# A nanobody against a Rhizobium/Agrobacterium response regulatory domain

The surface covered by this nanobody consists of an exposed strand, a short loop that follows it, and the helices on either side. It belongs to a response regulatory domain-containing protein from the Rhizobium/Agrobacterium group. Nothing here is measured in a laboratory: structures and outcomes alike are computed.

Target sequence: MDIDVQKDRTIVAIAADDAMLRSLAFALGVEGFHVLGCASWRAARPLIAGSVCVIVDVDICRKDADARRSLEDSANRIIVLTDGMPSPEAARNHRLVAKPLEGSDILAEVDRFRRALGTNT

Starting nanobody (VHH) sequence: QVQLVESGGGLVQAGGSLRLSCAVSGRTSDIKAMGWFRQAPGKEREFVATIVWSIGNTLYADSVKGRFTISRDTAKNMVFLQMNSLKIEDTALYYCAVNLFFLYDDAGKTSRYTYWGQGTQVTVSS

Numbering is sequential along each chain and follows no antibody scheme. The target's strand runs from His34 to Cys38, and its loop holds Ala39 and Ser40. One flanking helix carries Asp18, Leu21, Arg22 and Ala25, and the other carries Ala43, Pro46 and Leu47. Each round makes replacements in the reference, the best design up to that point.

## The strand edge and its flanks

Round 1 makes Y104I+D105F in CDR3. The binder's Tyr104 forms a backbone hydrogen bond with target Gly37 and rests against Cys38 and Ala43, while its Asp105 hydrogen-bonds to the backbone of target Ala39. After these replacements, the binder is predicted to bind more loosely. No reliable bound arrangement emerges, so new contacts cannot be described. Phenylalanine cannot accept the hydrogen bond that aspartate does, which may matter, but the two changes cannot be separated.

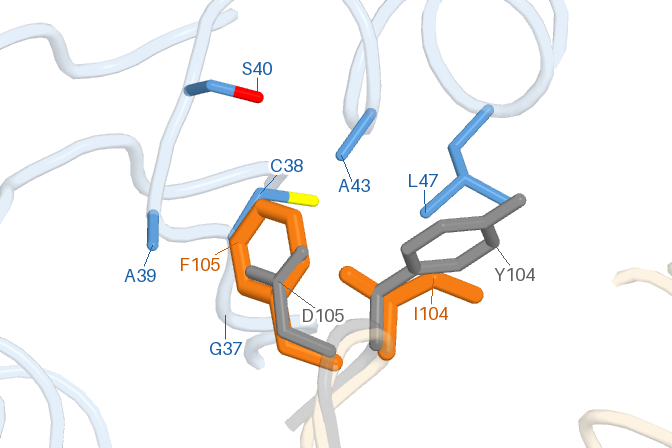
Y104I+D105F laid onto the earlier pose near target Gly37 to Ser40 and Ala43, with old side chains gray, new ones orange and target residues blue. Here and below, any dashes link polar atoms that lie close in one sampled model; the text counts only contacts that most of the models share.

Round 2 makes V52T in CDR2, where the binder's valine lies against target Leu36. The threonine variant is expected to underperform the reference, and its position on the target is uncertain. Threonine has nearly the shape of valine but trades a methyl for a hydroxyl, which is probably a poor partner for leucine.

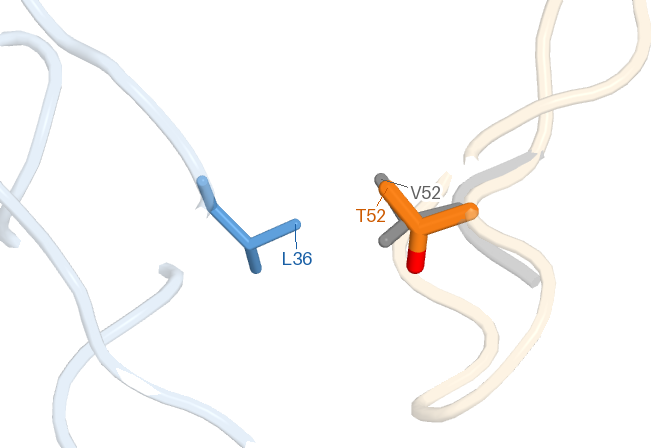
V52T laid onto the earlier pose beside target Leu36.

Round 3 makes S54N, also in CDR2. The binder's serine hydrogen-bonds to target Thr10 and touches Gln6 and His34. If this replacement is made, the reference is predicted to remain the better binder. The variant cannot be placed with confidence. Its longer amide side chain may not fit where a short hydroxyl does.

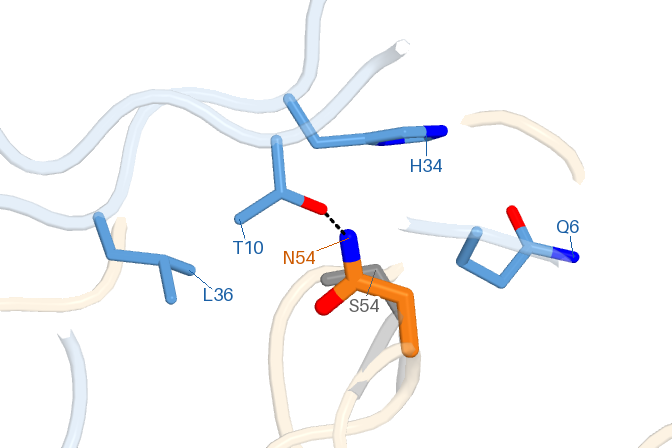
S54N with target Gln6, Thr10, His34 and Leu36.

Round 4 makes L103Y in CDR3, replacing a leucine that contacts target Leu21 and Gly37. The binder bearing it is modelled to engage the target about as tightly as the reference does. Tyrosine keeps those contacts and also reaches Cys38 and Ala39. The site evidently has room for a ring, but the extra coverage brings no gain, and the reference stands.

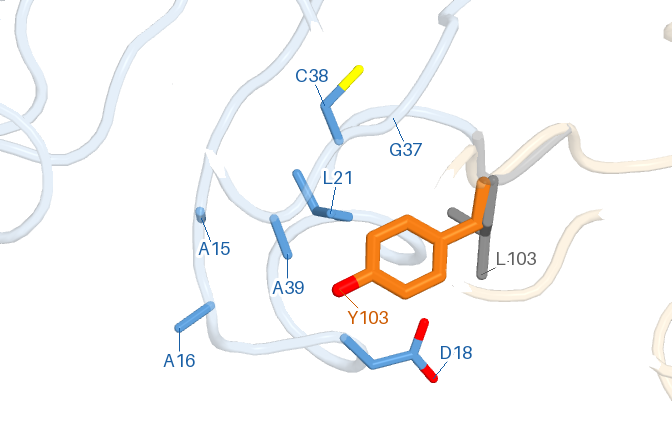
L103Y with target Leu21 and Gly37 to Ala39.

Round 5 makes F101I, removing a CDR3 ring that sits on target Ala25. The sequence containing it is predicted to bind more loosely, and it has no well-defined placement. An alanine leaves a shallow patch on a helix, which a broad ring may cover better than the shorter isoleucine.

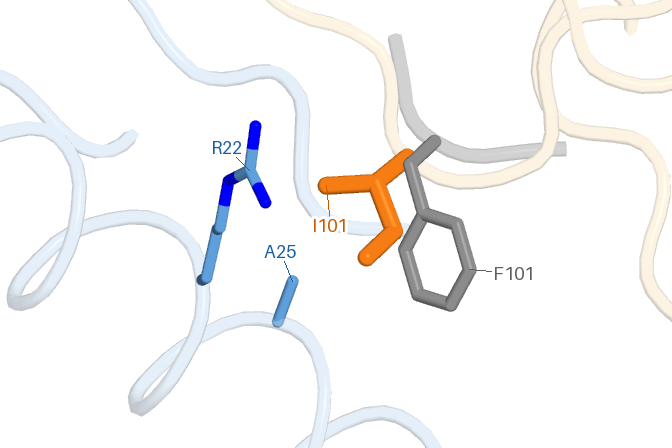
F101I with target Arg22 and Ala25.

Round 6 makes S54T at the binder serine that meets target Gln6, Thr10 and His34. After this replacement, the binder is expected to bind more tightly, and it becomes the reference. Threonine retains the hydrogen bond to Thr10 and the contact with His34, though not the one with Gln6. Unlike asparagine, it keeps a hydroxyl close to the backbone, and its added methyl may fill space or steady the loop.

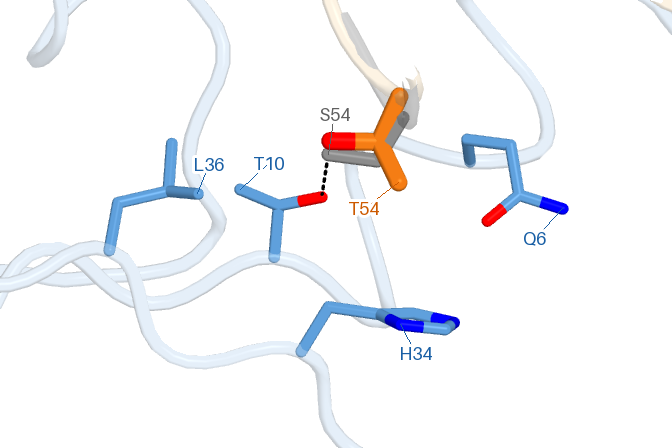
S54T with target Gln6, Thr10, His34 and Leu36.

Round 7 makes I55L+L103I+Y104V. In the reference, CDR2 residue Ile55 contacts target Thr10, Leu36, Leu47 and Gly50. The binder's Leu103 now lies on target Gly37 and Cys38, and its Tyr104 bonds to the Gly37 backbone and touches Ala43. This variant is predicted to outperform the reference by a large margin, and all three replacements carry forward.

Leu55 keeps only target Thr10 and Leu36, Ile103 meets Leu21 and Cys38, and Val104 preserves the backbone bond while contacting Cys38 and Ala43. The binder's Asp105 gains hydrogen bonds to the backbone and side chain of target Ser40. Elsewhere, binder residues Lys32, Thr54 and Phe102 lose their respective links to target His34, Thr10 and Leu36. Isoleucine and valine branch at the beta carbon and favor an extended backbone, so they may help CDR3 lie along the target's strand. No single replacement can be credited, however.

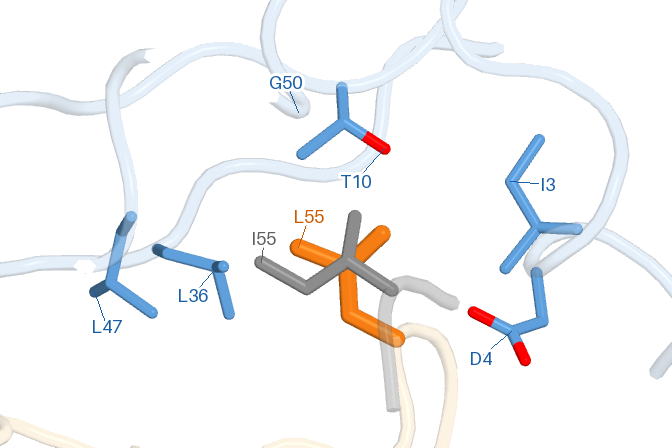
I55L with target Thr10, Leu36, Leu47 and Gly50.

## The charged helix face and the loop after the strand

Round 8 makes R112D in CDR3. The binder's arginine forms a salt bridge with target Asp18 but also lies near the like-charged Arg22. If the charge is reversed in this way, the reference is expected to be the better binder. Asp112 finds no lasting partner, and the binder's Ile103 loses target Cys38. The salt bridge appears to be worth more than any relief from repulsion by Arg22.

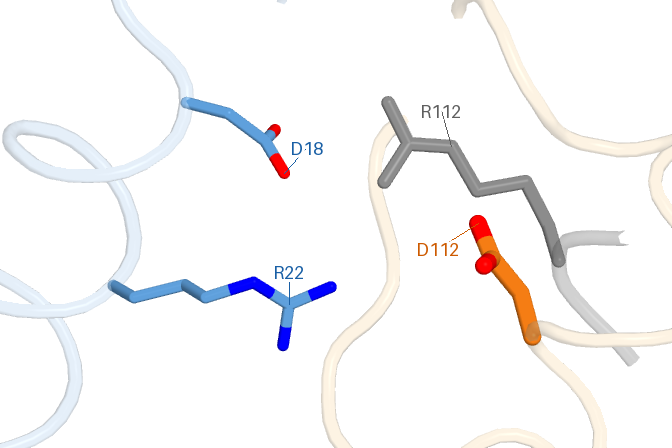
R112D with target Asp18 and Arg22.

Round 9 makes S29R+R112D, changing a CDR1 serine with no stable target contact along with the arginine that pairs with target Asp18. The binder bearing both is predicted to engage the target less tightly than the reference does. Arg29 only grazes target His34, and Asp112 again has no partner. Binder Lys32 and Ile103 pick up target His34 and Gly37, respectively, while Asp105 loses its bond to the Ser40 backbone. The new arginine does not seem to offset the missing salt bridge.

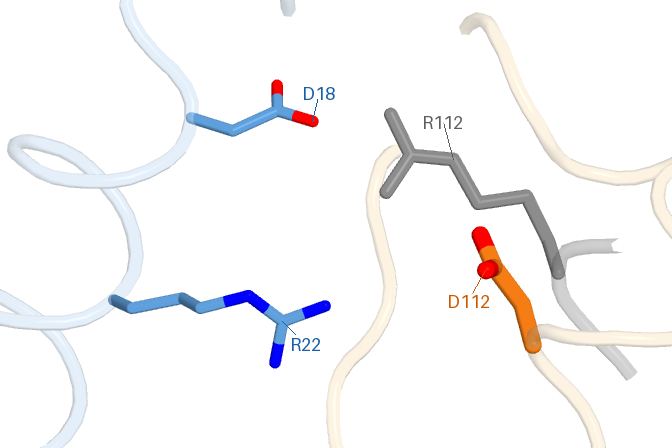
R112D with target Asp18 and Arg22.

Round 10 makes D105Y. The binder's aspartate now hydrogen-bonds to the backbone of target Ala39 and Ser40 and to the Ser40 hydroxyl. The sequence containing tyrosine is computed to bind far more loosely, with no dependable bound arrangement. A compact carboxylate suits a loop that presents backbone amides and a hydroxyl, and a bulky ring probably cannot reproduce that geometry.

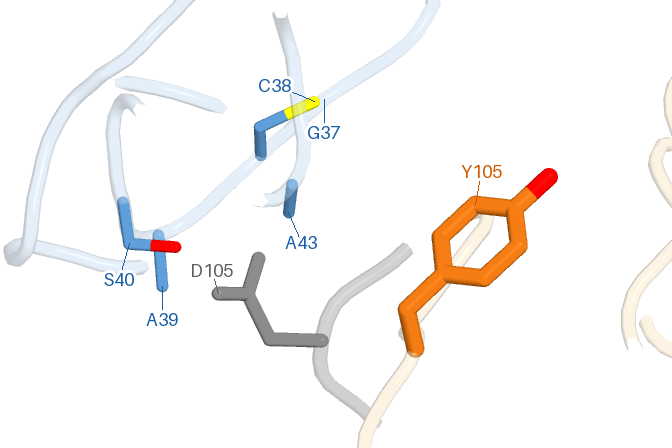
D105Y laid onto the earlier pose near target Gly37 to Ser40 and Ala43.

Round 11 makes S29R+I103L+R112D. In the reference, binder Ser29 is free of the target, Ile103 contacts target Leu21 and Cys38, and Arg112 pairs with target Asp18. After these replacements, the binder is predicted to bind much more loosely. Leu103 touches only target Gly37, while Arg29 and Asp112 merely brush His34 and Arg22, respectively. Binder Thr54 regains its bond to target Thr10, but Asp105 loses the Ser40 backbone. The drop exceeds that of round 9, which suggests that leucine at 103 adds a cost.

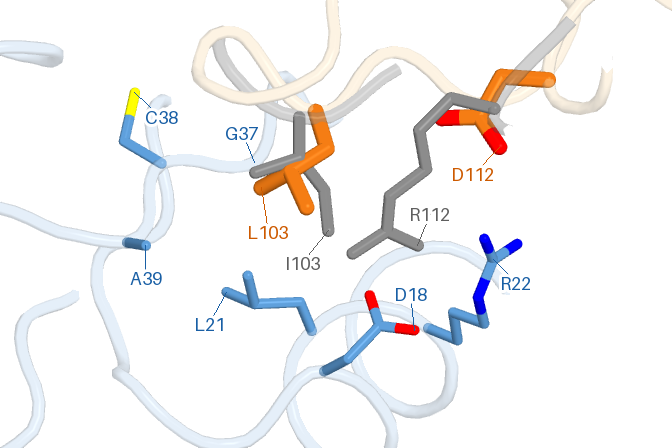
I103L+R112D with target Asp18, Leu21, Arg22 and Gly37 to Ala39.

Round 12 makes I103L+R112D alone, again at the binder residues facing target Leu21, Cys38 and Asp18. This variant is expected to underperform the reference by a wide margin. Leu103 lies along target Gly37 to Ala39 without reaching Leu21, Asp112 scarcely meets Arg22, and binder Lys32 gains His34. Since R112D by itself costs less, isoleucine appears preferable to leucine in this background, perhaps for its branching or its reach to Leu21.

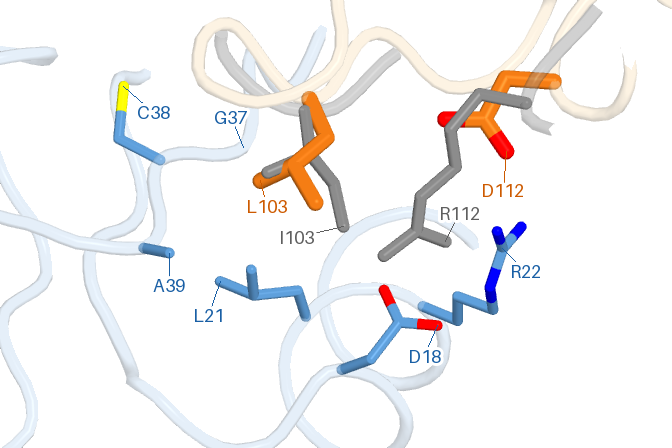
I103L+R112D with target Asp18, Leu21, Arg22 and Gly37 to Ala39.

Round 13 makes R112Q, putting a neutral side chain in place of the binder arginine between target Asp18 and Arg22. If this replacement is made, the reference is predicted to stay ahead. Glutamine forms no persistent contact. Because a neutral residue also falls short, the loss with aspartate probably reflects the missing salt bridge and not just repulsion from Asp18.

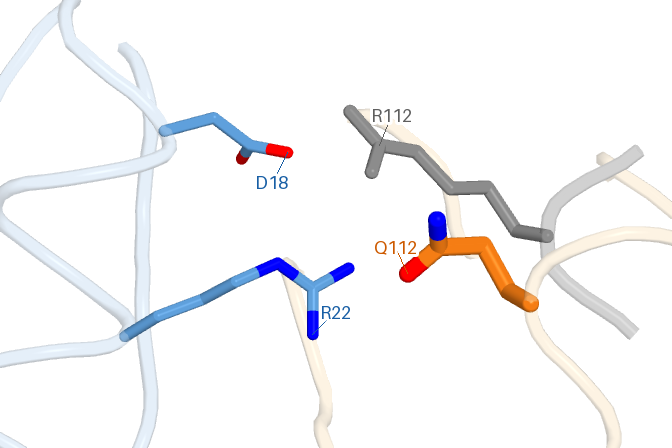
R112Q with target Asp18 and Arg22.

Round 14 makes D105R at the binder aspartate that bonds to target Ala39 and Ser40. The binder bearing it is modelled to engage the target far less tightly than the reference does, and its placement is unresolved. Arginine is long and donates hydrogen bonds, whereas this loop seems to need a short acceptor.

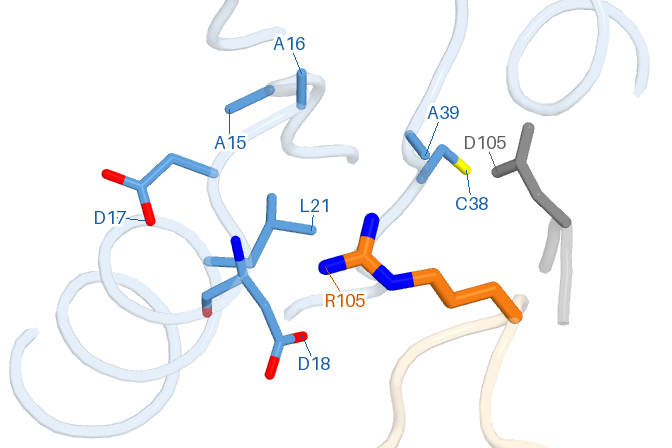
D105R with target Ala15 to Asp18, Leu21, Cys38 and Ala39.

## The hydrophobic center and the rim

Round 15 makes V52I+I103L. The binder's Val52 rests on target Leu36, and its Ile103 on Leu21 and Cys38. The sequence containing both replacements is predicted to bind more loosely. Ile52 adds target Leu47, while Leu103 exchanges Leu21 for Gly37. The result fits the earlier preference for isoleucine at 103, leaving the effect of V52I itself unknown.

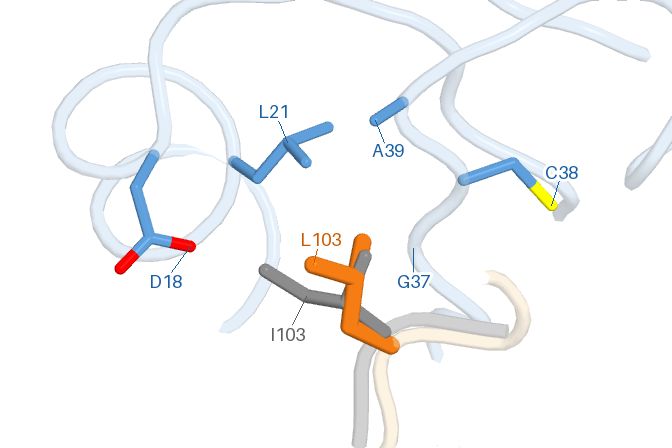
I103L with target Asp18, Leu21 and Gly37 to Ala39.

Round 16 makes S29R+N99A, in CDR1 and CDR3, at binder residues that have no stable contact with the target. After these replacements, the binder is expected to bind more tightly, and it becomes the reference. Arg29 only skims target His34, and Ala99 stays clear. Binder Lys32 regains target His34, Thr54 bonds again to Thr10, and Ile103 adds Gly37. The replaced residues' own contacts do not explain the gain. An indirect effect on loop shape is possible, but neither change is tested alone.

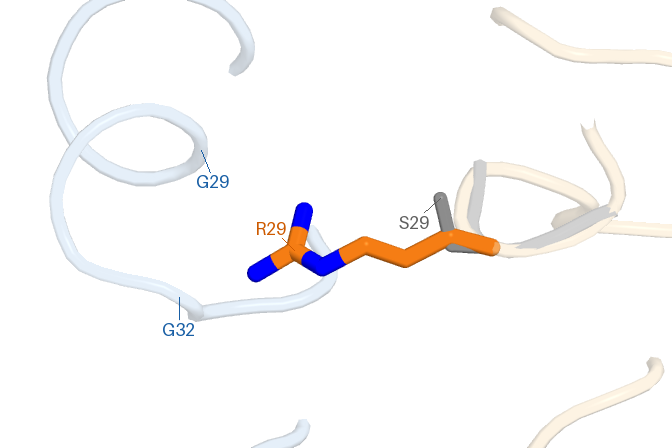
S29R near target Gly29 and Gly32, with the old binder laid onto the new pose.

## The resulting interface

The best design overall carries S29R+S54T+I55L+N99A+L103I+Y104V. Its interface is modelled with confidence, and it is predicted to bind far better than the starting nanobody.

Final sequence: QVQLVESGGGLVQAGGSLRLSCAVSGRTRDIKAMGWFRQAPGKEREFVATIVWTLGNTLYADSVKGRFTISRDTAKNMVFLQMNSLKIEDTALYYCAVALFFIVDDAGKTSRYTYWGQGTQVTVSS

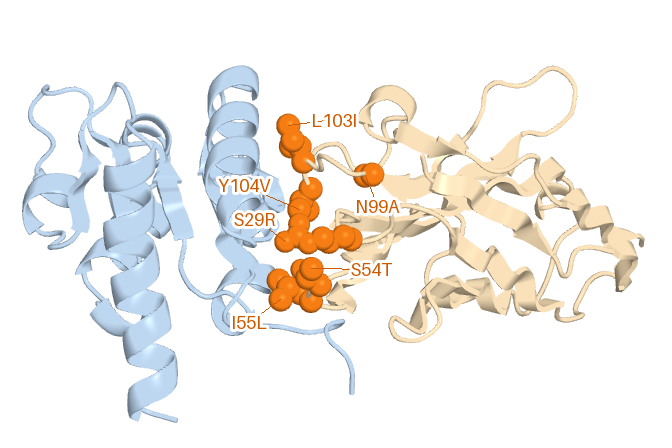
The whole final complex, with the target pale blue, the binder pale orange and side chains that differ from the start shown as orange spheres.

The predictions favor a CDR3 that runs along the target's strand, with binder residues 102 and 104 making backbone hydrogen bonds to Gly37. Isoleucine at 103 and valine at 104 suit this arrangement, although the valine's own contribution is not isolated. On the neighboring helix, the favored partners are the ring of binder Phe101, over target Leu21, Arg22 and Ala25, and a positive Arg112 opposite target Asp18. The Ala39–Ser40 loop calls for the short carboxylate of binder Asp105.

Around target Leu36, the predictions favor aliphatic side chains, here binder Val52 and Leu55, with a small threonine at 54 beside target Thr10 and His34. Binder Lys32 and Asn57 add hydrogen bonds to target His34 and the Pro46 backbone, but neither is varied. The predictions argue most strongly against a bulky or positive residue at binder position 105. They also disfavor an acidic or neutral amide side chain at 112, threonine at 52, asparagine at 54, isoleucine at 101 and a return to leucine at 103.